# Mutating an antibody Fv against a monooxygenase

The target was a monooxygenase from *Mycobacteroides franklinii*.

Target sequence: MSEPIVFINMFELAADKVDAFLAGWKKRAEFMAEQPGFLSFRIHRAIVPGTRFQLVNIATWESIEALTTATGNDRFQSMVREAAAEFDAVAYPAVYHVALEV

Starting Fv, with heavy and light chains each numbered sequentially: VH: EVQLVESGGGLVQPGGSLRLSCATSGFKFSHYKMSWVRQAPGKGLVWIGEVEPGDGSTNYTPSLKDQFTISRDNAKNTLYLQMNSLRAEDTAVYYCTRDKSGSRGLIFAAYDYWGQGTLVTVSS VL: DIQMTQSPSSLSASVGDRVTITCRASQDIYKGLNWYQQKPGKAPKLLIYYATSLQSGVPSRFSGSGSGTDFTFTISSLQPEDIATYYCQQGFSTPYTFGQGTKLEIK

The predicted pose of the binder on its target:
């Protein structure tokens, strides 16, 4: 069986689009929170104005299988497609295990 | 409507070079990783490589790395494949394709749109 | 490199039959497996991605299952237009690799 995984999605978008993007993100996050295997998420906004990735979502899921099933859902994909077009946002997602914890 | 149109194929001598183009429309090209895949006549599909939307980083099938170069021009919405030192075994239909991963939260590659392909024949 | 092995290499079936094609990966690829349909003279068409997710616009008679190393593609009721070669492909780790294909024919 799989151990919990960390999903990190880094968003490249214009700083002046961040507030509107976050407003739309809430619906996508609510959908994902209902999916099997969802554990948590926290989306982080940049402090320094020139930061390349203005937003970083860090989520935990029970397994990579649960994450991939949820992200492959048609309803989720439709919402993401619309948001990407509206905000000219580029996403760079990846999955990780915890390698070290103190 | 998403469209991918390859061009630049044709007959070339062994040792020769060709540059293939893939003109795209109907989507934000600069947001997507793009790839080339080839298929020799009567054979299966072989992944050539990919190019990232952001910094233009590339990955290749190792045996093809010294022979092929993938590049993109986001201003022209065009993907390129430079092929050098061509051999008979490089005879194939070359497809450009769009990777739906990345900008859609997907972590694994999946190719949702393909061009019609362009035939490259390497023969003396 | 991750090797993808499809079974069978060819298959004959009647209209209305349930068709099953399998794909095995040489290592764990989680759900990073896709299924493509290719008709003669045409480009491949994505049917299933992430092992189980139906691509937009694809008929519901097509489905996929599996995770890890063993994957199954199913056509619930074969139609005449489903004559094609079917390929699995791993999208987990570069270089991405395809199975050798399964030619599907109508009896």
């Amino acid at each position: 069986m799989s151990e919990p995984i960390v999903f990190i999605n880094m968003f490249e978008l214009a700083a002046d689009k961040v507030d509107a993007f976050l407003a739309g993100w809430k619906k996508r996050a609510e959908f994902m929170a209902e999916q099997p295997g969802f554990l948590s998420f926290r989306i982080h906004r940049a402090i320094v104005p020139g930061t390349r990735f203005q937003l970083v979502n860090i989520a935990t899921w029970e397994s990579i299988e649960a994450l991939t099933t949820a992200t492959g859902n048609d309803r989720f994909q439709s919402m993401v497609r619309e948001a990407a077009a509206e905000f000219d946002a580029v996403a760079y997602p990846a999955v990780y295990h915890v390698a070290l914890e103190v | 409507e998403v469209q991918l149109v390859e061009s630049g194929g044709g007959l070339v001598q062994p040792g020769g070079s060709l540059r293939l183009s893939c003109a795209t429309s109907g989507f934000k090209f600069s947001h997507y990783k793009m790839s080339w895949v080839r298929q020799a006549p009567g054979k299966g599909l072989v992944w050539i490589g990919e190019v990232e939307p952001g910094d233009g980083s590339t990955n290749y099938t190792p045996s093809l790395k010294d022979q092929f170069t993938i590049s993109r021009d986001n201003a022209k919405n065009t993907l390129y494949l430079q092929m050098n030192s061509l051999r008979a075994e490089d005879t194939a239909v070359y497809y450009c394709t769009r990777d739906k991963s990345g900008s859609r939260g997907l972590i694994f590659a999946a190719y949702d749109y393909w061009g019609q392909g362009t035939l490259v024949t390497v023969s003396s | 490199d991750i090797q993808m092995t499809q079974s069978p290499s060819s298959l004959s079936a009647s209209v209305g039959d349930r068709v099953t094609i399998t794909c095995r990966a040489s290592q764990d690829i989680y759900k990073g497996l896709n299924w493509y349909q290719q008709k003669p003279g045409k480009a491949p068409k994505l049917l299933i991605y992430y092992a189980t997710s139906l691509q937009s616009g694809v008929p519901s008679r097509f489905s996929g299952s599996g995770s890890g190393t063993d994957f199954t593609f199913t056509i619930s009721s074969l139609q005449p237009e489903d004559i094609a070669t079917y390929y699995c492909q791993q999208g987990f780790s570069t270089p991405y690799t395809f199975g050798q294909g399964t030619k599907l024919e109508i009896k």

All structures were modeled, and the binding effects estimated from them have not been tested experimentally.

## Heavy G102L

Heavy Gly102, in CDR-H3, only grazed target Ala91 and Pro93. With leucine there, predicted binding was essentially unchanged, and the parent sequence was kept. Leu102 packed against target Pro93, but heavy Leu106 lost its contact with target Gln77, possibly offsetting the gain.

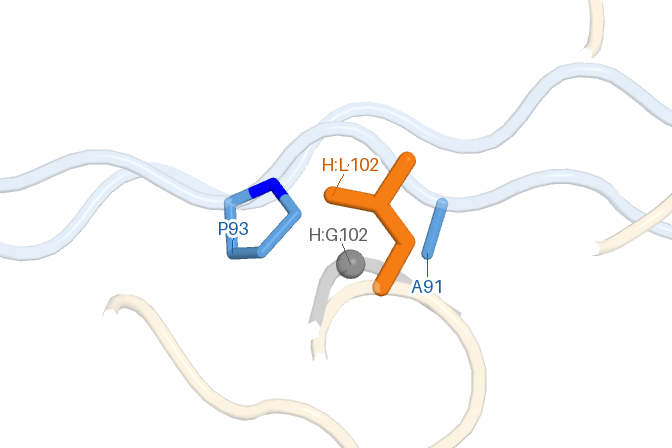
Heavy G102L beside target Ala91 and Pro93, with the old residue gray, the new one orange and the target blue. In every panel, a dashed line is a polar contact in that particular model; the description keeps to bonds found in a majority of the models.

## Heavy R104T

Heavy Arg104, in CDR-H3, lay against target Gln77, hydrogen-bonded to it through the backbone, and sat near target Arg81. Threonine improved predicted binding, and this variant became the parent sequence. Thr104 kept the backbone bond, added a side-chain bond to Gln77 and packed against Arg81. Relief of repulsion between the arginines probably helped, along with the new contacts.

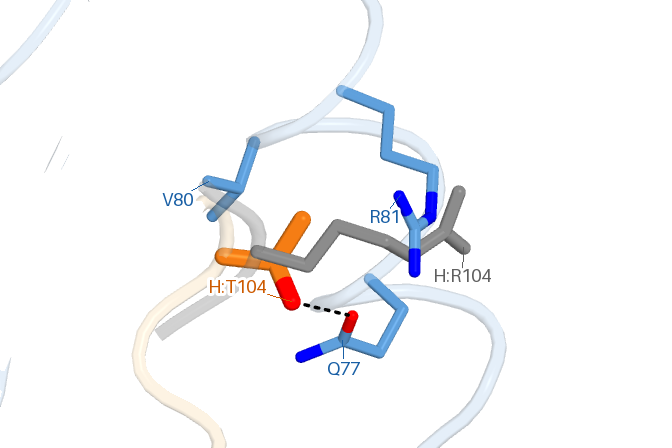
Heavy R104T with target Gln77, Val80 and Arg81.

## Heavy Y32A/I107V

Heavy Tyr32, in CDR-H1, had no consistent target contact, while heavy Ile107, in CDR-H3, nestled among target Phe7, Thr68, Pro93, Ala94 and Val95. Predicted binding was reduced, and the pair was dropped. Ala32 gained no contact, and the shorter Val107 no longer reached Thr68. Looser packing may explain this, although a structural role for Tyr32 could not be excluded.

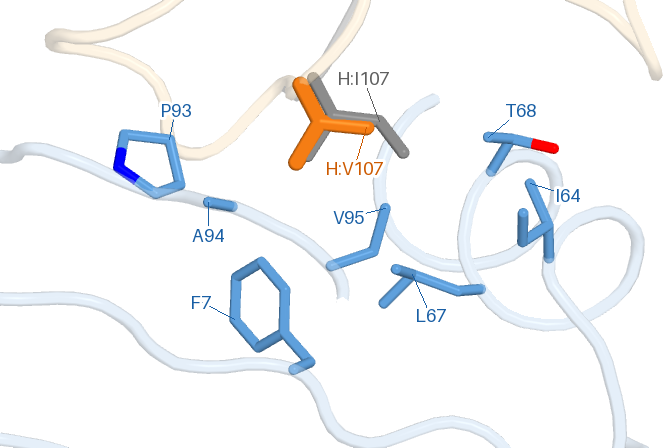
Heavy I107V among target Phe7, Thr68, Pro93 and Val95.

## Heavy G105L

In CDR-H3, heavy Gly105 brushed target Phe7, Asn9, Thr71 and Pro93. The mutation reduced predicted binding and was not kept. Leu105 reached target Phe76 and Val80, seemingly suitable hydrophobic partners, so the contacts did not explain the loss.

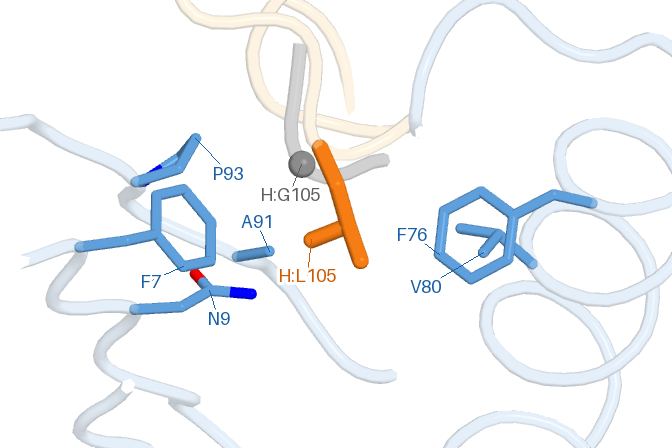
Heavy G105L near target Phe7, Asn9, Phe76 and Val80.

## Light Y50H

Light Tyr50, in CDR-L2, rested on target Thr68. Histidine left predicted binding about the same, so the parent sequence retained tyrosine. The smaller ring made only marginal contact with Thr68, suggesting that this packing contributed little.

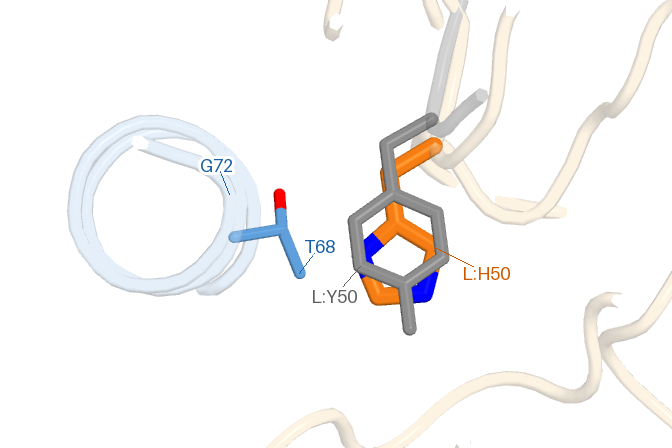
Light Y50H beside target Thr68 and Gly72.

## Heavy L106E

Heavy Leu106, in CDR-H3, packed against target Thr71 and Gln77. Predicted binding was reduced with glutamate, and leucine stayed. Glu106 still touched Thr71 and hydrogen-bonded to Gln77, as did heavy Lys100. However, heavy Thr104 lost its bonds to Gln77, and heavy Ile107 left target Thr68. The new polar contacts apparently displaced more useful ones.

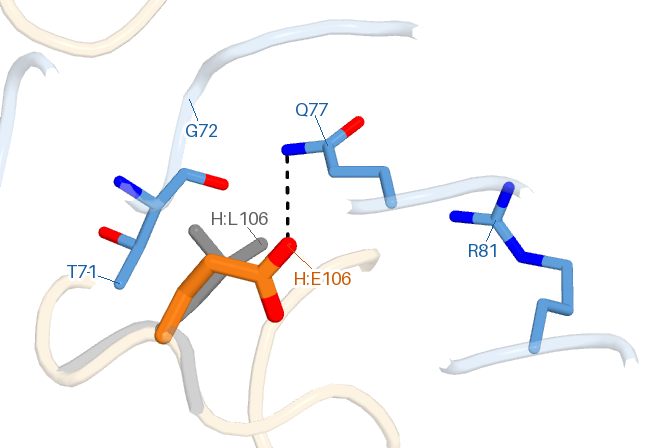
Heavy L106E with target Thr71, Gly72, Gln77 and Arg81.

## Heavy L106R/I107L

Heavy Leu106 covered target Thr71 and Gln77, and heavy Ile107 occupied the patch around target Phe7 and Pro93. Mutating both greatly reduced predicted binding, and the variant was discarded. It could not be placed reliably on the target. An added charge beside an altered branching pattern may have spoiled the loop's fit, but the effects were not separated.

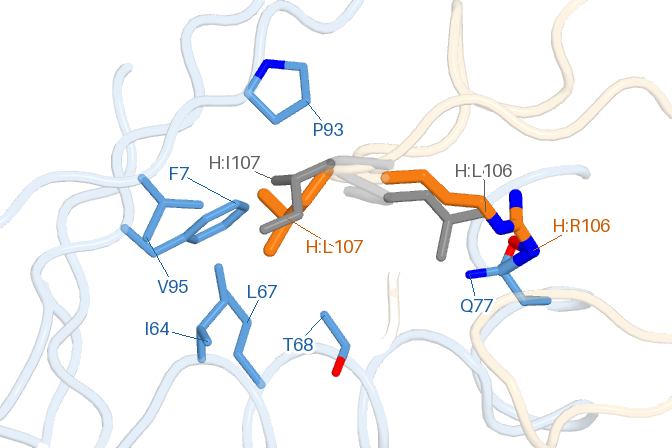
Heavy L106R/I107L with target Phe7, Thr68, Gln77 and Pro93.

## Heavy G102I/G105R

Both heavy-chain glycines made only glancing contacts, Gly102 with target Ala91 and Pro93, and Gly105 around target Phe7 and Asn9. Predicted binding was sharply reduced, and neither mutation was kept. No dependable bound structure emerged. Since leucine had been tolerated at 102, arginine in the largely nonpolar surroundings of 105 was a plausible cause, as was losing both flexible glycines together.

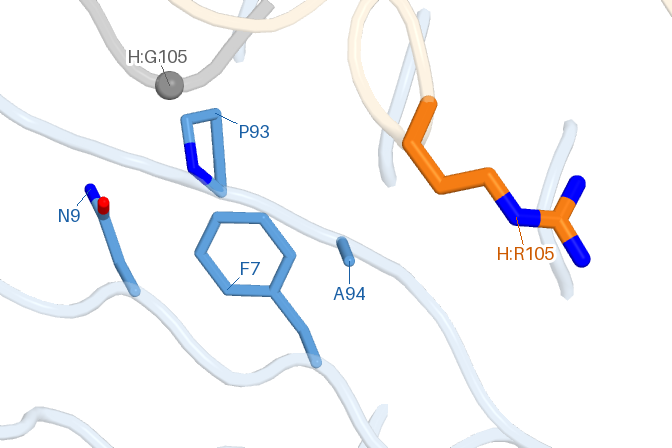
Heavy G105R, overlaid on the parent's pose, near target Phe7, Asn9, Pro93 and Ala94.

## Heavy H31L / light Y50H

Heavy His31, in CDR-H1, hydrogen-bonded to target Asp88 and packed against it, Ala89 and Val90. Light Tyr50 lay on target Thr68. Together the mutations improved predicted binding, and both entered the parent sequence.

Leu31 packed against target Ala84 and Asp88, while His50 skimmed Thr68. Heavy Ser103 gained a hydrogen bond to the target Ala91 backbone, and heavy Thr104 lost its side-chain bond to target Gln77. Because Y50H alone had been neutral, H31L was the likelier source of the gain.

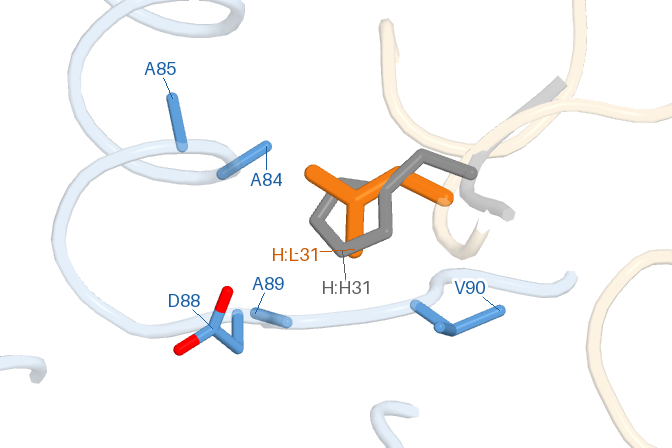
Heavy H31L beside target Ala84, Asp88, Ala89 and Val90.

## Heavy G54D/I107E

Heavy Gly54, in CDR-H2, lay at the edge of target Glu12 and Tyr92, while heavy Ile107 contacted target Phe7, Thr68, Pro93 and Val95. This variant was rejected with greatly reduced predicted binding, and its placement was uncertain. Asp54 may have been repelled by Glu12, and Glu107 would have brought a charge onto a mostly hydrophobic surface.

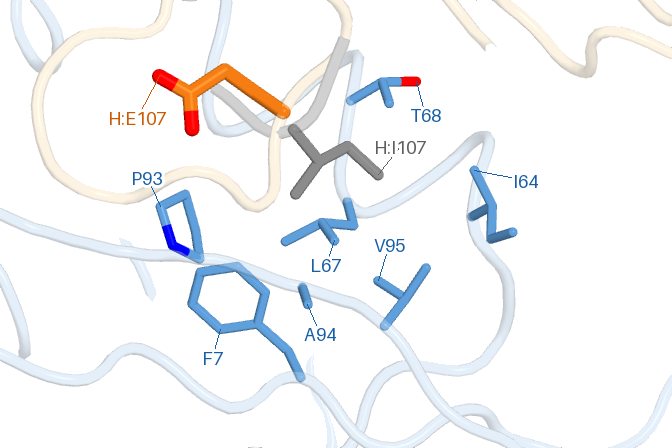
Heavy I107E, overlaid on the parent's pose, among target Phe7, Thr68, Pro93 and Val95.

## Heavy P53E/G102L

Heavy Pro53, in CDR-H2, sat against target Val90, and heavy Gly102 grazed target Ala91 and Pro93. Predicted binding was strongly reduced, so the parent sequence stood. Glu53 touched target Val90 and Tyr92, and Leu102 met Pro93, but heavy Ser103 lost its bond to Ala91. G102L had been neutral in the starting sequence, which cast suspicion on replacing a rigid, nonpolar proline with a charged residue, or on the combination.

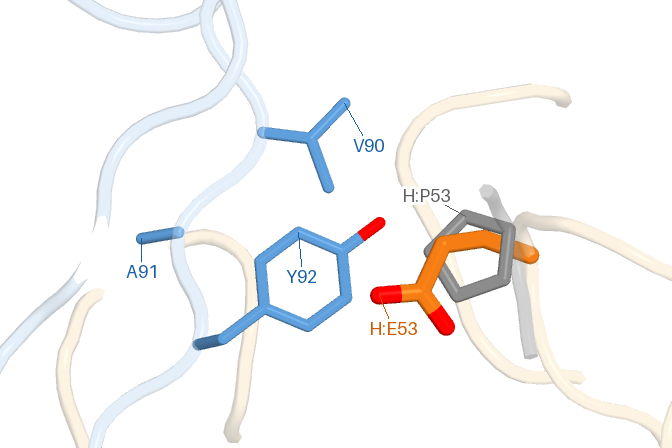
Heavy P53E beside target Val90, Ala91 and Tyr92.

## Heavy A110G / light K31R

Heavy Ala110, in CDR-H3, made no lasting target contact. Light Lys31, in CDR-L1, packed against target Glu65 and hydrogen-bonded to target Thr69. Predicted binding improved, making this the parent sequence.

Arg31 preserved those contacts and added a bond to the Glu65 backbone, while Gly110 stayed off the target. Heavy Thr104 packed against target Arg81, although positively charged heavy Arg98 and Lys100 also came near it. Arginine's extra hydrogen-bond donors, a more flexible CDR-H3, or both could account for the gain.

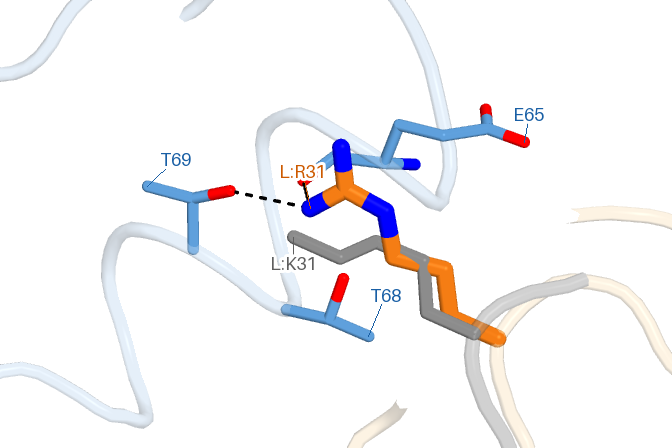
Light K31R with target Glu65, Thr68 and Thr69.

## Heavy S103E/L106G

Heavy Ser103, in CDR-H3, bonded to the target Ala91 backbone, and heavy Leu106 rested on target Thr71 and Gln77. The pair reduced predicted binding and was set aside. Glu103 formed a salt bridge with target Arg81 in place of the Ala91 bond, Gly106 merely brushed target Pro93, and heavy Ile107 lost target Thr68. The salt bridge apparently could not repay these losses.

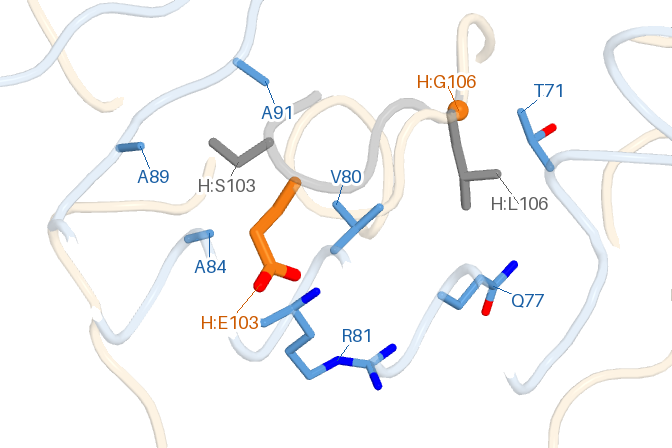
Heavy S103E/L106G with target Thr71, Gln77, Arg81 and Ala91.

## Heavy L106V / light Y30K

Heavy Leu106 contacted target Thr71 and Gln77, while light Tyr30, in CDR-L1, lay on target Ile64. Predicted binding was reduced, and neither mutation was carried forward. Val106 scarcely reached its partners, Lys30 still touched Ile64, and heavy Ser103 lost its bond to target Ala91. Either valine's shorter reach or the missing aromatic ring could have been responsible.

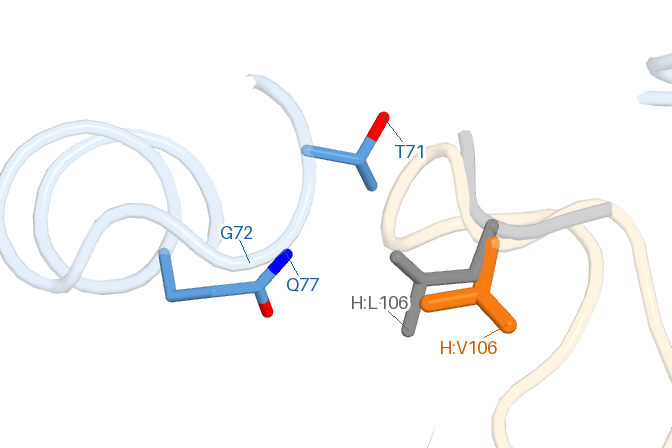
Heavy L106V near target Thr71, Gly72 and Gln77.

## Heavy L31H

In the parent sequence, heavy Leu31 packed against target Ala84, Asp88 and Val90. Restoring histidine reduced predicted binding, so leucine remained. His31 hydrogen-bonded to Asp88 and the target Ala89 backbone but left Ala84. Heavy Pro53 lost Val90, and heavy Ser103 lost its bond to target Ala91. This isolated reversal supported leucine, whose packing may have positioned the neighboring loops better.

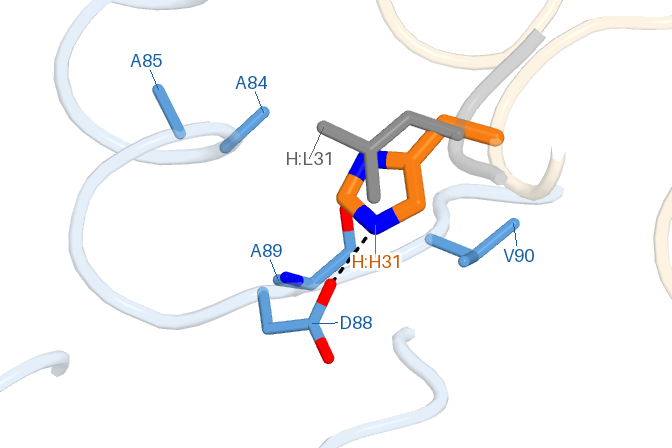
Heavy L31H with target Ala84, Asp88, Ala89 and Val90.

## Heavy L106R / light Y49I

Heavy Leu106 lay against target Thr71 and Gln77. Light Tyr49, a framework residue, touched target Gly72 and hydrogen-bonded to its backbone. The variant showed reduced predicted binding and was dropped. Arg106 bonded to Gln77 but left Thr71 and approached target Arg81, while Ile49 made no stable contact. Charge repulsion and the loss of tyrosine's hydroxyl may both have contributed.

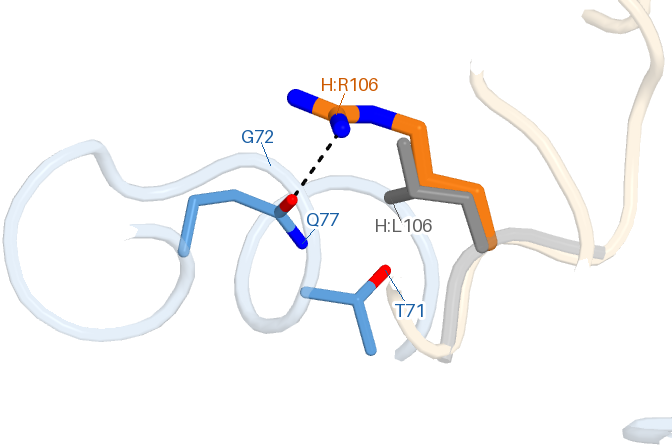
Heavy L106R beside target Thr71, Gly72 and Gln77.

## Heavy G105Y

Heavy Gly105 lightly touched target Phe7, Asn9, Thr71, Val80 and Pro93. Predicted binding was effectively unchanged with tyrosine, and glycine was retained. Tyr105 packed against target Phe11, Trp25, Phe76, Val80 and Ala91, so there was room for a large ring. Losses elsewhere may have canceled the benefit: heavy Leu31 left target Val90, and light His50 lost a bond to the target Thr68 backbone.

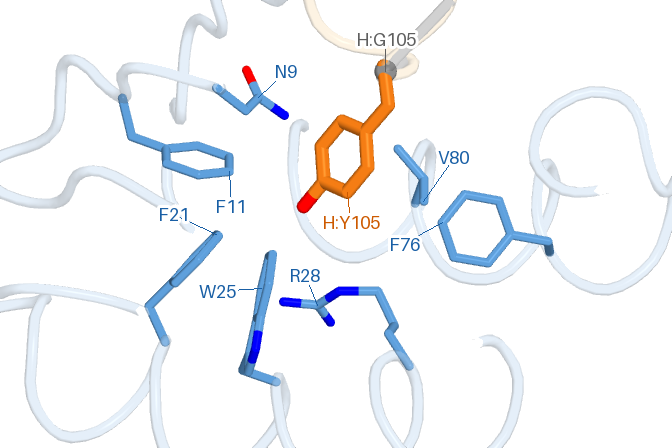
Heavy G105Y among target Phe11, Trp25, Phe76 and Val80.

## Heavy K28Y

Heavy Lys28, in CDR-H1, formed a salt bridge with target Asp88, packed against target Ala85 and hydrogen-bonded to its backbone. Tyrosine greatly reduced predicted binding and was rejected. Tyr28 kept only the Ala85 packing, suggesting that lysine's charged tip had been an important anchor.

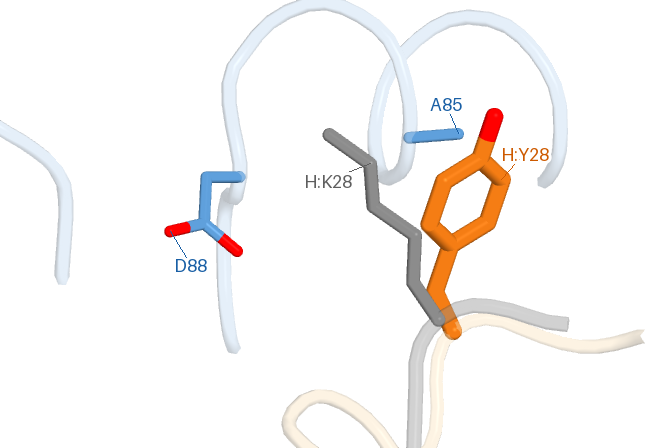
Heavy K28Y beside target Ala85 and Asp88.

## Heavy H31L/R104T/A110G with light K31R/Y50H

The best design carried these mutations. Its predicted binding was greatly improved over the start, and its interface was modeled with confidence.

Final sequence: VH: EVQLVESGGGLVQPGGSLRLSCATSGFKFSLYKMSWVRQAPGKGLVWIGEVEPGDGSTNYTPSLKDQFTISRDNAKNTLYLQMNSLRAEDTAVYYCTRDKSGSTGLIFAGYDYWGQGTLVTVSS VL: DIQMTQSPSSLSASVGDRVTITCRASQDIYRGLNWYQQKPGKAPKLLIYHATSLQSGVPSRFSGSGSGTDFTFTISSLQPEDIATYYCQQGFSTPYTFGQGTKLEIK

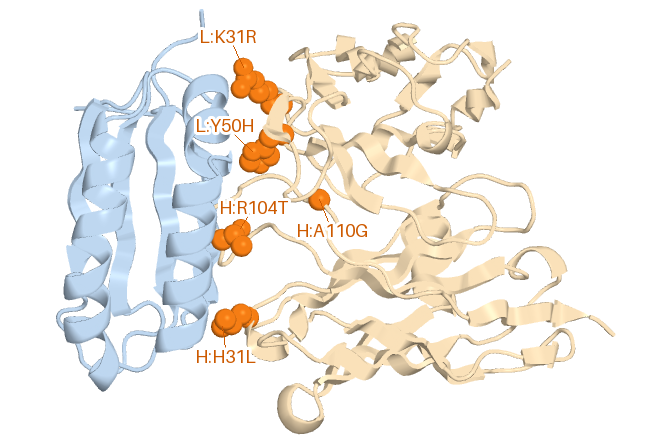
The final complex, with the target pale blue, the binder pale orange and the mutated side chains as orange spheres.

## What the predictions favored

The predictions favored a hydrophobic CDR-H3 center, with heavy Leu106 against target Thr71 and Gln77, and heavy Ile107 against target Phe7, Thr68, Pro93 and Val95. Every variant that shortened or charged either residue lost predicted binding, though most carried another mutation. Heavy Phe108 packed alongside on target Ile64 and Thr68 but was never varied.

Around this center, the models preferred a positive lysine at heavy 28 for target Asp88, a nonpolar leucine at heavy 31, and a small, neutral threonine at heavy 104 by target Gln77 and Arg81. Support for light Arg31 and Tyr49, and for heavy Pro53, Ser103 and Gly110, came only from paired mutations. Light 50 accepted tyrosine or histidine.

The predictions argued against charges on the hydrophobic patch, against arginine at heavy 104 or 106 near target Arg81, and against trading established packing for new polar bonds. Enlarging heavy Gly102 or Gly105 could add contacts, but it never improved predicted binding.